Client: A tryptophan on a strand of the target stands out at this site. What can a binder make of it and its neighbours?

The target is a siderophore-interacting protein from Microbacterium: MGWTGYGLHWHPGDAGRFLIIADETAFPAVRGILDSLGPDARAEVILECGHPADDLISPAAPDTTRVHRVLRDAPDSTAIERAVHAWGATHGASAREDTAFYAWIAGESGMTTGIRRYLTSDLGIPKDRVSFLGYWRRGGPLVG

The starting design is a 66-residue minibinder: MRRRYSREDVDYFMLFERGGRIYALVAYRGKEDLFEFDDNFDESEEEYERELDRVVSRFFRRYFDQ

Predicted starting complex, target first:
């Protein structure tokens, strides 16, 4: 099972084009997903973390993967949402029409549901091509 | 007298999709339960926040306020 005990909810089917959106609490899952991708897969990863040293994904990213890291700029930062919106302005229409596209979002529950709503409602990407896992734990935004 | 609980009291929360439906897992002090989110949560951040509070309140009423 995933690090949460309820699995990763990663169900890409026959997809070959990926958008992966996560904060640092999900980086072990992101690592595992990227390691599972075949050589023909193309992945774009948008990561949020509080410090550059927390980004364990970018140094080891495979050639099939582009990583865009954003740093939190405040306790209630919207940096990852802004990065996803910028992605959507460029790639949203093609992703909506691409049956090989699959998105996976993991992290704090408010962030993941907001991004999912943007991808599905604003960009029109079908819900069966967008998966998410939203959570939080007392004592820190996403400890544990 | 009944203690008022809120989302900040929850030990663990997880929201996920299964079988086309959205479920919330809520845990506090050894109690854990699964609740379906109403589909209207997806309409806006306000609806998400309202549905989250509804589910958390139902959890605490079921296990800690009654």
């Amino acid at each position: 099972m995933g690090w949460t005990g309820y699995g990763l909810h990663w169900h890409p089917g026959d997809a070959g084009r990926f958008l992966i959106i996560a904060d640092e609490t999900a980086f072990p899952a992101v690592r595992g997903i990227l390691d599972s991708l075949g050589p023909d897969a193309r992945a774009e990863v948008i990561l949020e973390c509080g410090h550059p040293a927390d980004d364990l994904i970018s140094p080891a990213a495979p050639d099939t993967t582009r990583v865009h890291r954003v740093l939190r700029d405040a306790p209630d930062s919207t940096a990852i949402e802004r990065a996803v919106h910028a992605w959507g302005a460029t790639h949203g229409a093609s992703a909506r029409e691409d049956t090989a596209f699959y998105a996976w979002i993991a992290g704090e529950s408010g962030m993941t549901t907001g991004i999912r709503r943007y991808l599905t409602s604003d960009l029109g990407i079908p819900k069966d091509r967008v998966s998410f896992l939203g959570y939080w734990r007392r004592g820190g935004p996403l400890v544990g | 007298m009944r203690r008022r609980y809120s989302r900040e009291d929850v030990d663990y929360f997880m929201l996920f999709e299964r079988g086309g439906r959205i479920y919330a897992l809520v845990a506090y002090r050894g109690k854990e339960d699964l609740f379906e989110f109403d589909d209207n949560f997806d309409e806006s951040e306000e609806e998400y926040e309202r549905e989250l509070d509804r589910v958390v309140s139902r959890f605490f009423r079921r296990y800690f306020d009654q």

Consultant: All structures and outcomes here are computed, with no experiment behind them. That tryptophan is Trp136. The binder's first strand pairs alongside it, with Asp11, Phe13 and Leu15 making backbone hydrogen bonds to the target's Arg138, Trp136 and Gly134. The binder's Phe41, Asp42 and Tyr48 meet a helical patch running from the target's Ser109 to Arg117.

Client: Does D42Y/Y48F make the binder stick better?

Consultant: No, predicted binding is far worse. In the binder's first helix, Asp42 forms salt bridges with the target's Arg116 and Lys127, which a neutral tyrosine cannot replace. In the second helix, Phe48 loses the hydrogen bonds to the target's Ser109 and Gly110. Either loss could matter.

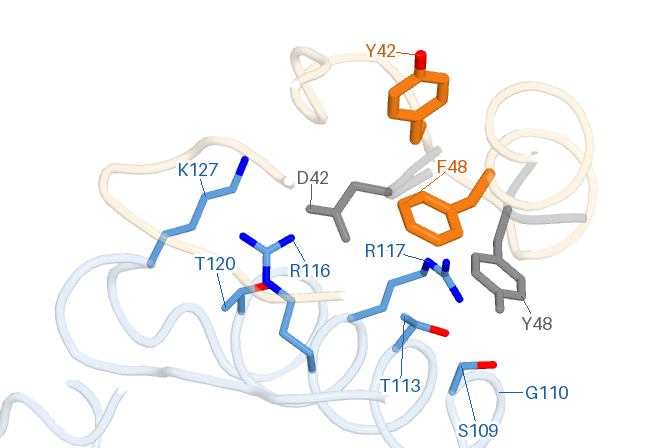
D42Y/Y48F, with old side chains gray and new ones orange, beside target residues in blue, including Ser109, Arg116 and Lys127. Throughout, dashed lines are the polar contacts of just the one model drawn; the description keeps to bonds found in a majority of the models.

Client: What is the expected effect of R7E/M14K?

Consultant: Decline, and a large one. Glu7, in a binder loop, hydrogen-bonds to the target's Ser109 but approaches its like-charged Glu108. On the first strand, Met14 lies against the target's Tyr6, Leu133 and Tyr135, while lysine keeps only Leu133. Repulsion and reduced packing may both contribute.

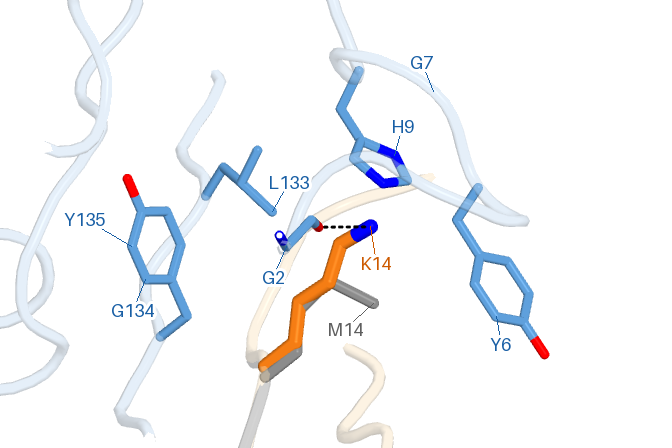
M14K near the target's Tyr6, Leu133 and Tyr135.

Client: Is E17M/F41Y predicted to bind more strongly?

Consultant: No, it appears to bind far more weakly. Met17 keeps the backbone hydrogen bond to the target's His9 and adds packing against its Ser131 and Phe132. Tyr41 gains a hydrogen bond to the target's Arg116, though Tyr48 loses its bond to Gly110. With mostly gains, the contacts don't explain the drop.

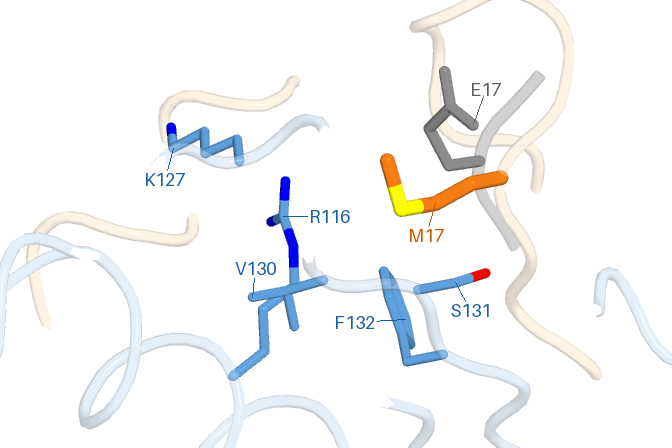
E17M beside the target's Ser131 and Phe132.

Client: Does F13M help or hurt?

Consultant: It hurts predicted binding badly. The binder's Phe13 rests against both Ser109 and Trp136, linking the target's helix and strand. Methionine holds only Trp136, and the binder's Phe41 also leaves the target's Thr113. A rigid ring probably fills this space better than a flexible chain.

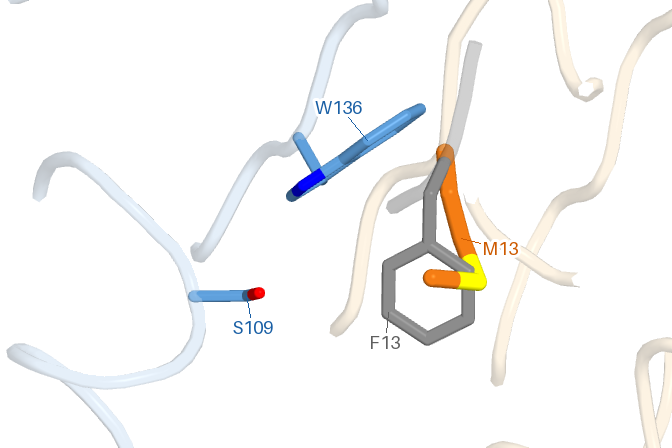
F13M with the target's Ser109 and Trp136.

Client: Does L25V/E43R make the binder stickier?

Consultant: No, it is modelled as about equally sticky. On the second strand, the smaller Val25 still reaches the target's Tyr6. Binder position 43 only grazes the target's Arg117 with either charge. Neither substitution is kept.

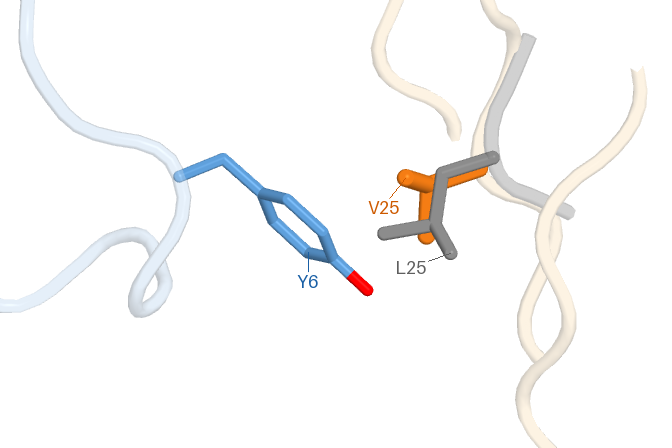
L25V next to the target's Tyr6.

Client: Would I22W improve binding?

Consultant: No, the prediction is far worse. Ile22, on the binder's second strand, sits against the target's Phe132. With tryptophan there is no reliable placement to interpret, so excess bulk is only a guess.

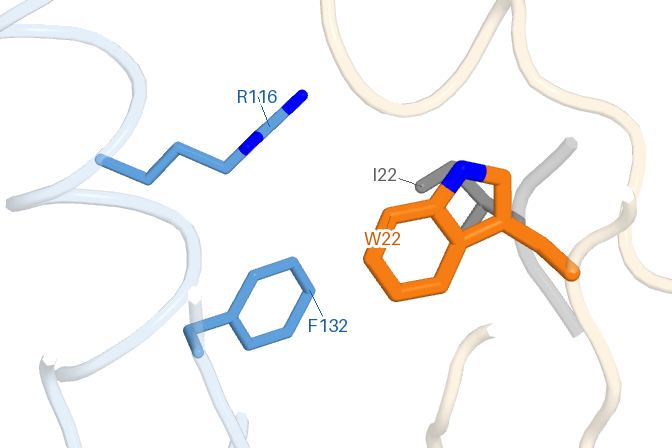
I22W with the target's Arg116 and Phe132.

Client: How would you sum up Y48F alone?

Consultant: A steep predicted decline. The ring still lies against the target's Ser109, Gly110 and Thr113, but the hydrogen bonds to Ser109 and the Gly110 backbone disappear. Since only a hydroxyl is removed, those bonds look like an important anchor.

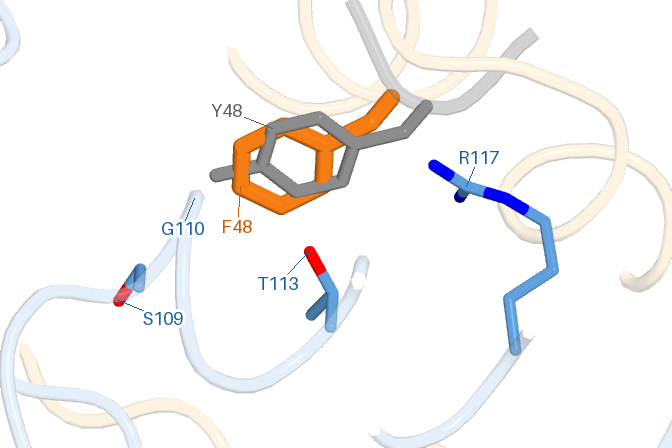
Y48F beside the target's Ser109, Gly110 and Thr113.

Client: Is L15Y/Y48F expected to bind more strongly?

Consultant: No, it appears weaker than the starting design, still the best design so far. Leu15's side chain touches the target's Phe132, whereas tyrosine also reaches the target's helix, hydrogen-bonding to Ser109 and Thr112. Phe48 again lacks its hydrogen bonds. The drop is milder than with Y48F alone, so Tyr15 may partly compensate.

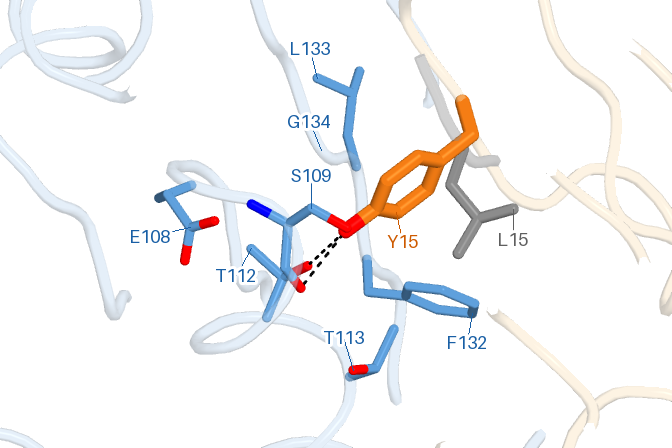
L15Y among the target's Ser109, Thr112, Thr113 and Phe132.

Client: Is F13E a help or a hindrance?

Consultant: A major hindrance to modelled binding. Glu13 trades the target's Ser109 and Trp136 for a salt bridge with its Arg137. The binder shifts, and its Asp11 loses both the backbone bond and the salt bridge to the target's Arg138. The new charge pair seems a poor exchange for ring packing and strand pairing.

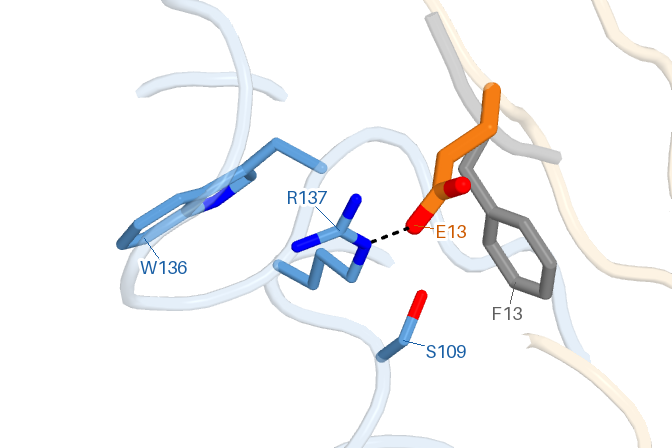
F13E with the target's Ser109, Trp136 and Arg137.

Client: Is the D11E/M14F design stickier?

Consultant: No, it is predicted to be much less sticky. The longer Glu11 keeps the backbone bond to the target's Arg138 but loses the salt bridge, suggesting that reach matters as well as charge. Phe14 retains the target's Leu133 and Tyr135 but not Tyr6. The two effects can't be separated.

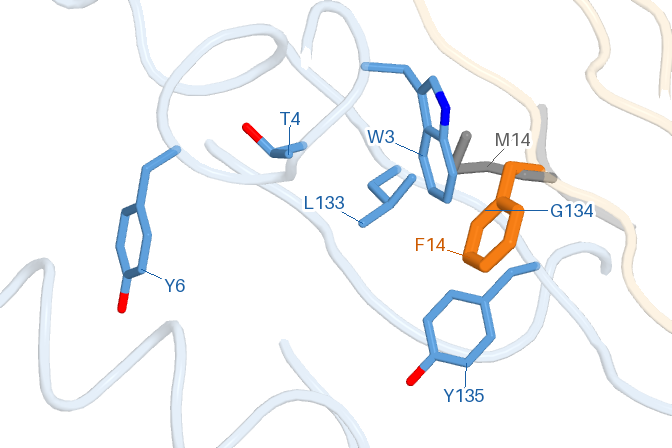
M14F near the target's Tyr6, Leu133 and Tyr135.

Client: Does Y28Q give a better hold on the target?

Consultant: No, computed binding is far worse. Either residue at this second-strand position hardly meets the target's Arg138. Elsewhere, the binder gains backbone bonds to Arg138 and loses contacts with the target's Ser109, Gly110 and Arg117. Tyr28 may support the binder's shape, but its own contacts offer no explanation.

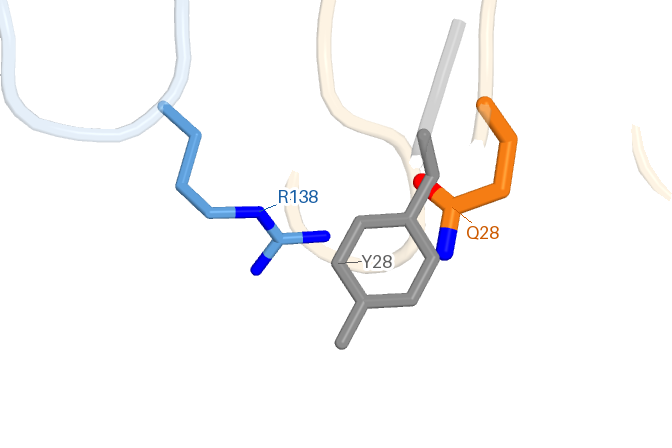
Y28Q near the target's Arg138.

Client: What is the short verdict on F16L?

Consultant: A large predicted decline. Phe16, on the first strand, leans on the target's His9. Leucine is also hydrophobic but lacks a flat aromatic face, which may matter, although this complex is too uncertain to show new contacts.

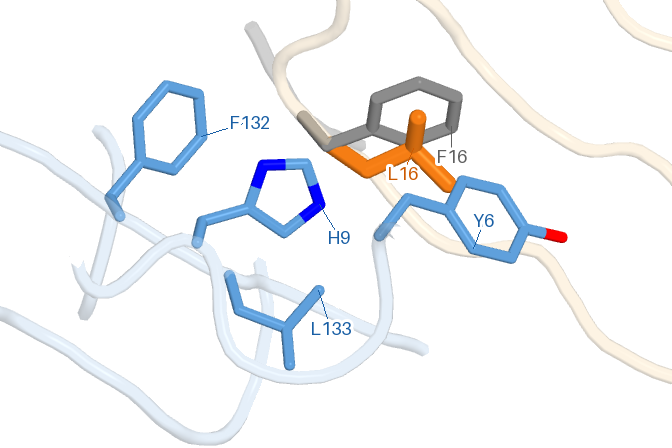
F16L beside the target's Tyr6 and His9.

Client: Is F16E/R18Q predicted to bind more tightly?

Consultant: No, it appears to bind more weakly. Glu16 still touches the target's His9, while binder position 18 only brushes it before and after. A carboxylate may suit that spot less than a ring, but the contacts leave the cause open.

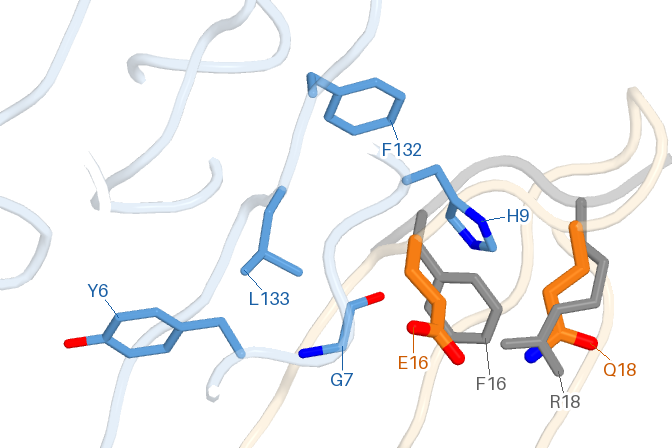
F16E/R18Q near the target's Tyr6, His9 and Leu133.

Client: Does I22F/E45K help or hurt?

Consultant: It helps predicted binding, and this becomes the best design so far. Phe22 keeps isoleucine's contact with the target's Phe132 and also reaches its Arg116, plausibly because a ring can lie against both aromatic and arginine side chains. Lys45, in the second helix, scarcely meets the target's Arg117, like the glutamate before it. The binder's Phe41 gains a backbone hydrogen bond to that arginine. Neither substitution appears alone, so the credit stays with the pair.

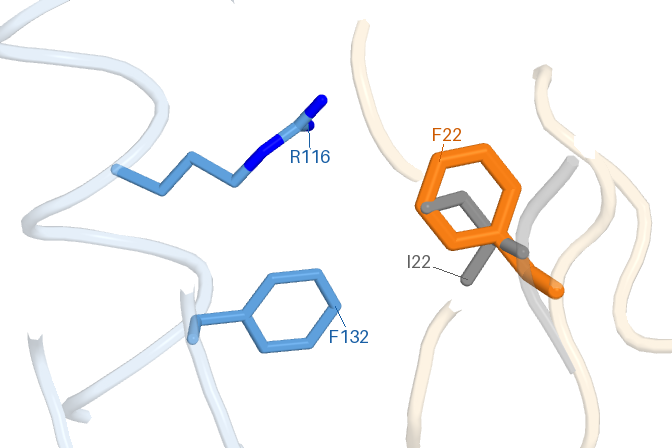
I22F with the target's Arg116 and Phe132.

Client: With that pair kept, does Y12W/F16D make it stickier?

Consultant: No, far less sticky in the prediction. On the first strand, position 12 moves from the target's Tyr135 to its Arg137. Asp16 hydrogen-bonds to the target's His9 but gives up Tyr6, which Phe16 also touches in this background. That fits a preference for a ring at 16, though Trp12 may share the blame.

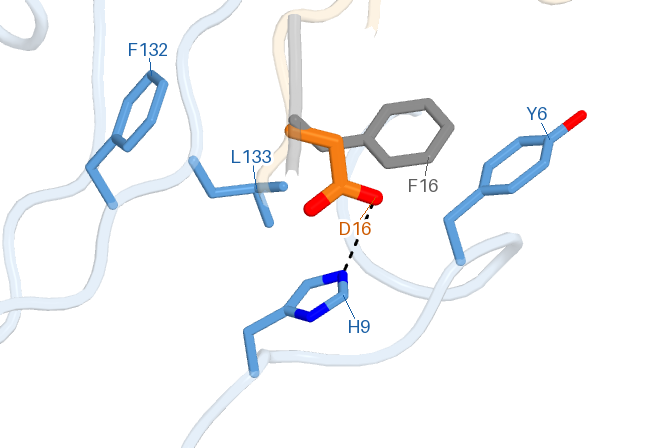
F16D beside the target's Tyr6 and His9.

Client: Does M14E improve on the best design so far?

Consultant: Yes, it improves predicted binding and is carried forward. Here Met14 touches the target's Tyr6 and Leu133, while glutamate lies against Thr4, Leu133 and Tyr135. The binder's Tyr12, Leu34 and Leu52 also pick up the target's Arg137, Tyr6 and Trp136, respectively. No new salt bridge appears, so the benefit may come from a better overall fit.

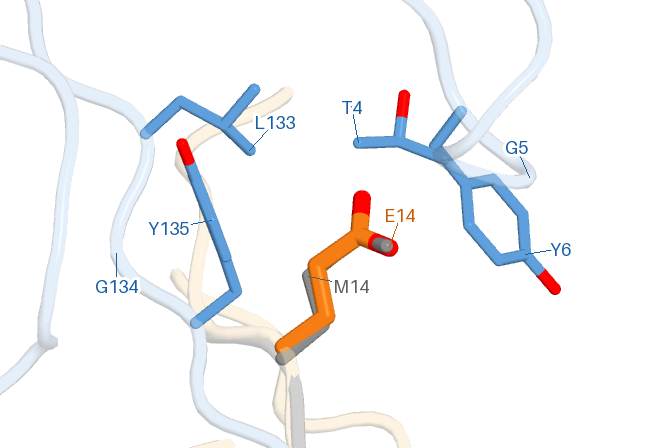
M14E among the target's Thr4, Tyr6, Leu133 and Tyr135.

Client: Briefly, what follows from adding F41Y?

Consultant: A large decline in expected binding. Tyr41 hydrogen-bonds to the target's Arg116, but loses phenylalanine's packing against Thr113 and its backbone bond to Arg117. The binder's Leu52 also leaves the target's Trp136. Accommodating the hydroxyl may disturb the fit, consistent with the E17M/F41Y result.

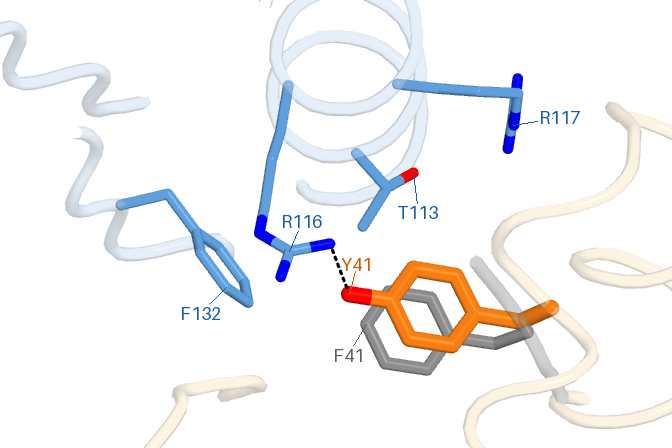
F41Y beside the target's Thr113, Arg116 and Arg117.

Client: Which design is best overall?

Consultant: M14E/I22F/E45K, which has a confidently modelled interface and is predicted to bind far better than the start. Its sequence is: MRRRYSREDVDYFELFERGGRFYALVAYRGKEDLFEFDDNFDESKEEYERELDRVVSRFFRRYFDQ

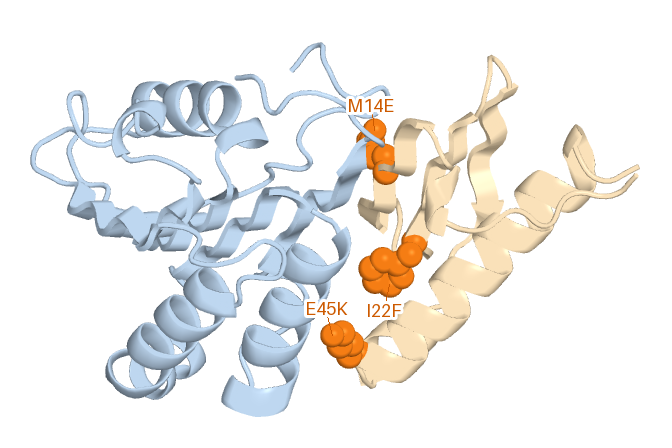
The final complex, with the target pale blue, the binder pale orange and the M14E/I22F/E45K side chains as orange spheres.

Client: So what does this target want from a binder?

Consultant: The predictions favor a binder strand paired with the target's Gly134, Trp136 and Arg138. Along it, they favor Asp11 for the salt bridge to Arg138, Phe13 against Ser109 and Trp136, Glu14 against Thr4, Leu133 and Tyr135, and Phe16 beside Tyr6 and His9. The binder's Leu15 and Phe22 cover the target's Phe132, with Phe22 supported only in company with Lys45.

Around the target's helical patch, they favor the binder's Phe41 on Thr113, an acidic Asp42 facing Arg116 and Lys127, and Tyr48 bonding to Ser109 and Gly110.

They argue against replacing the binder's rings at 13, 16 or 28, placing tryptophan at 22, adding a hydroxyl at 41 or removing the one at 48. They also disfavor gaining a polar contact at the cost of existing packing and backbone bonds.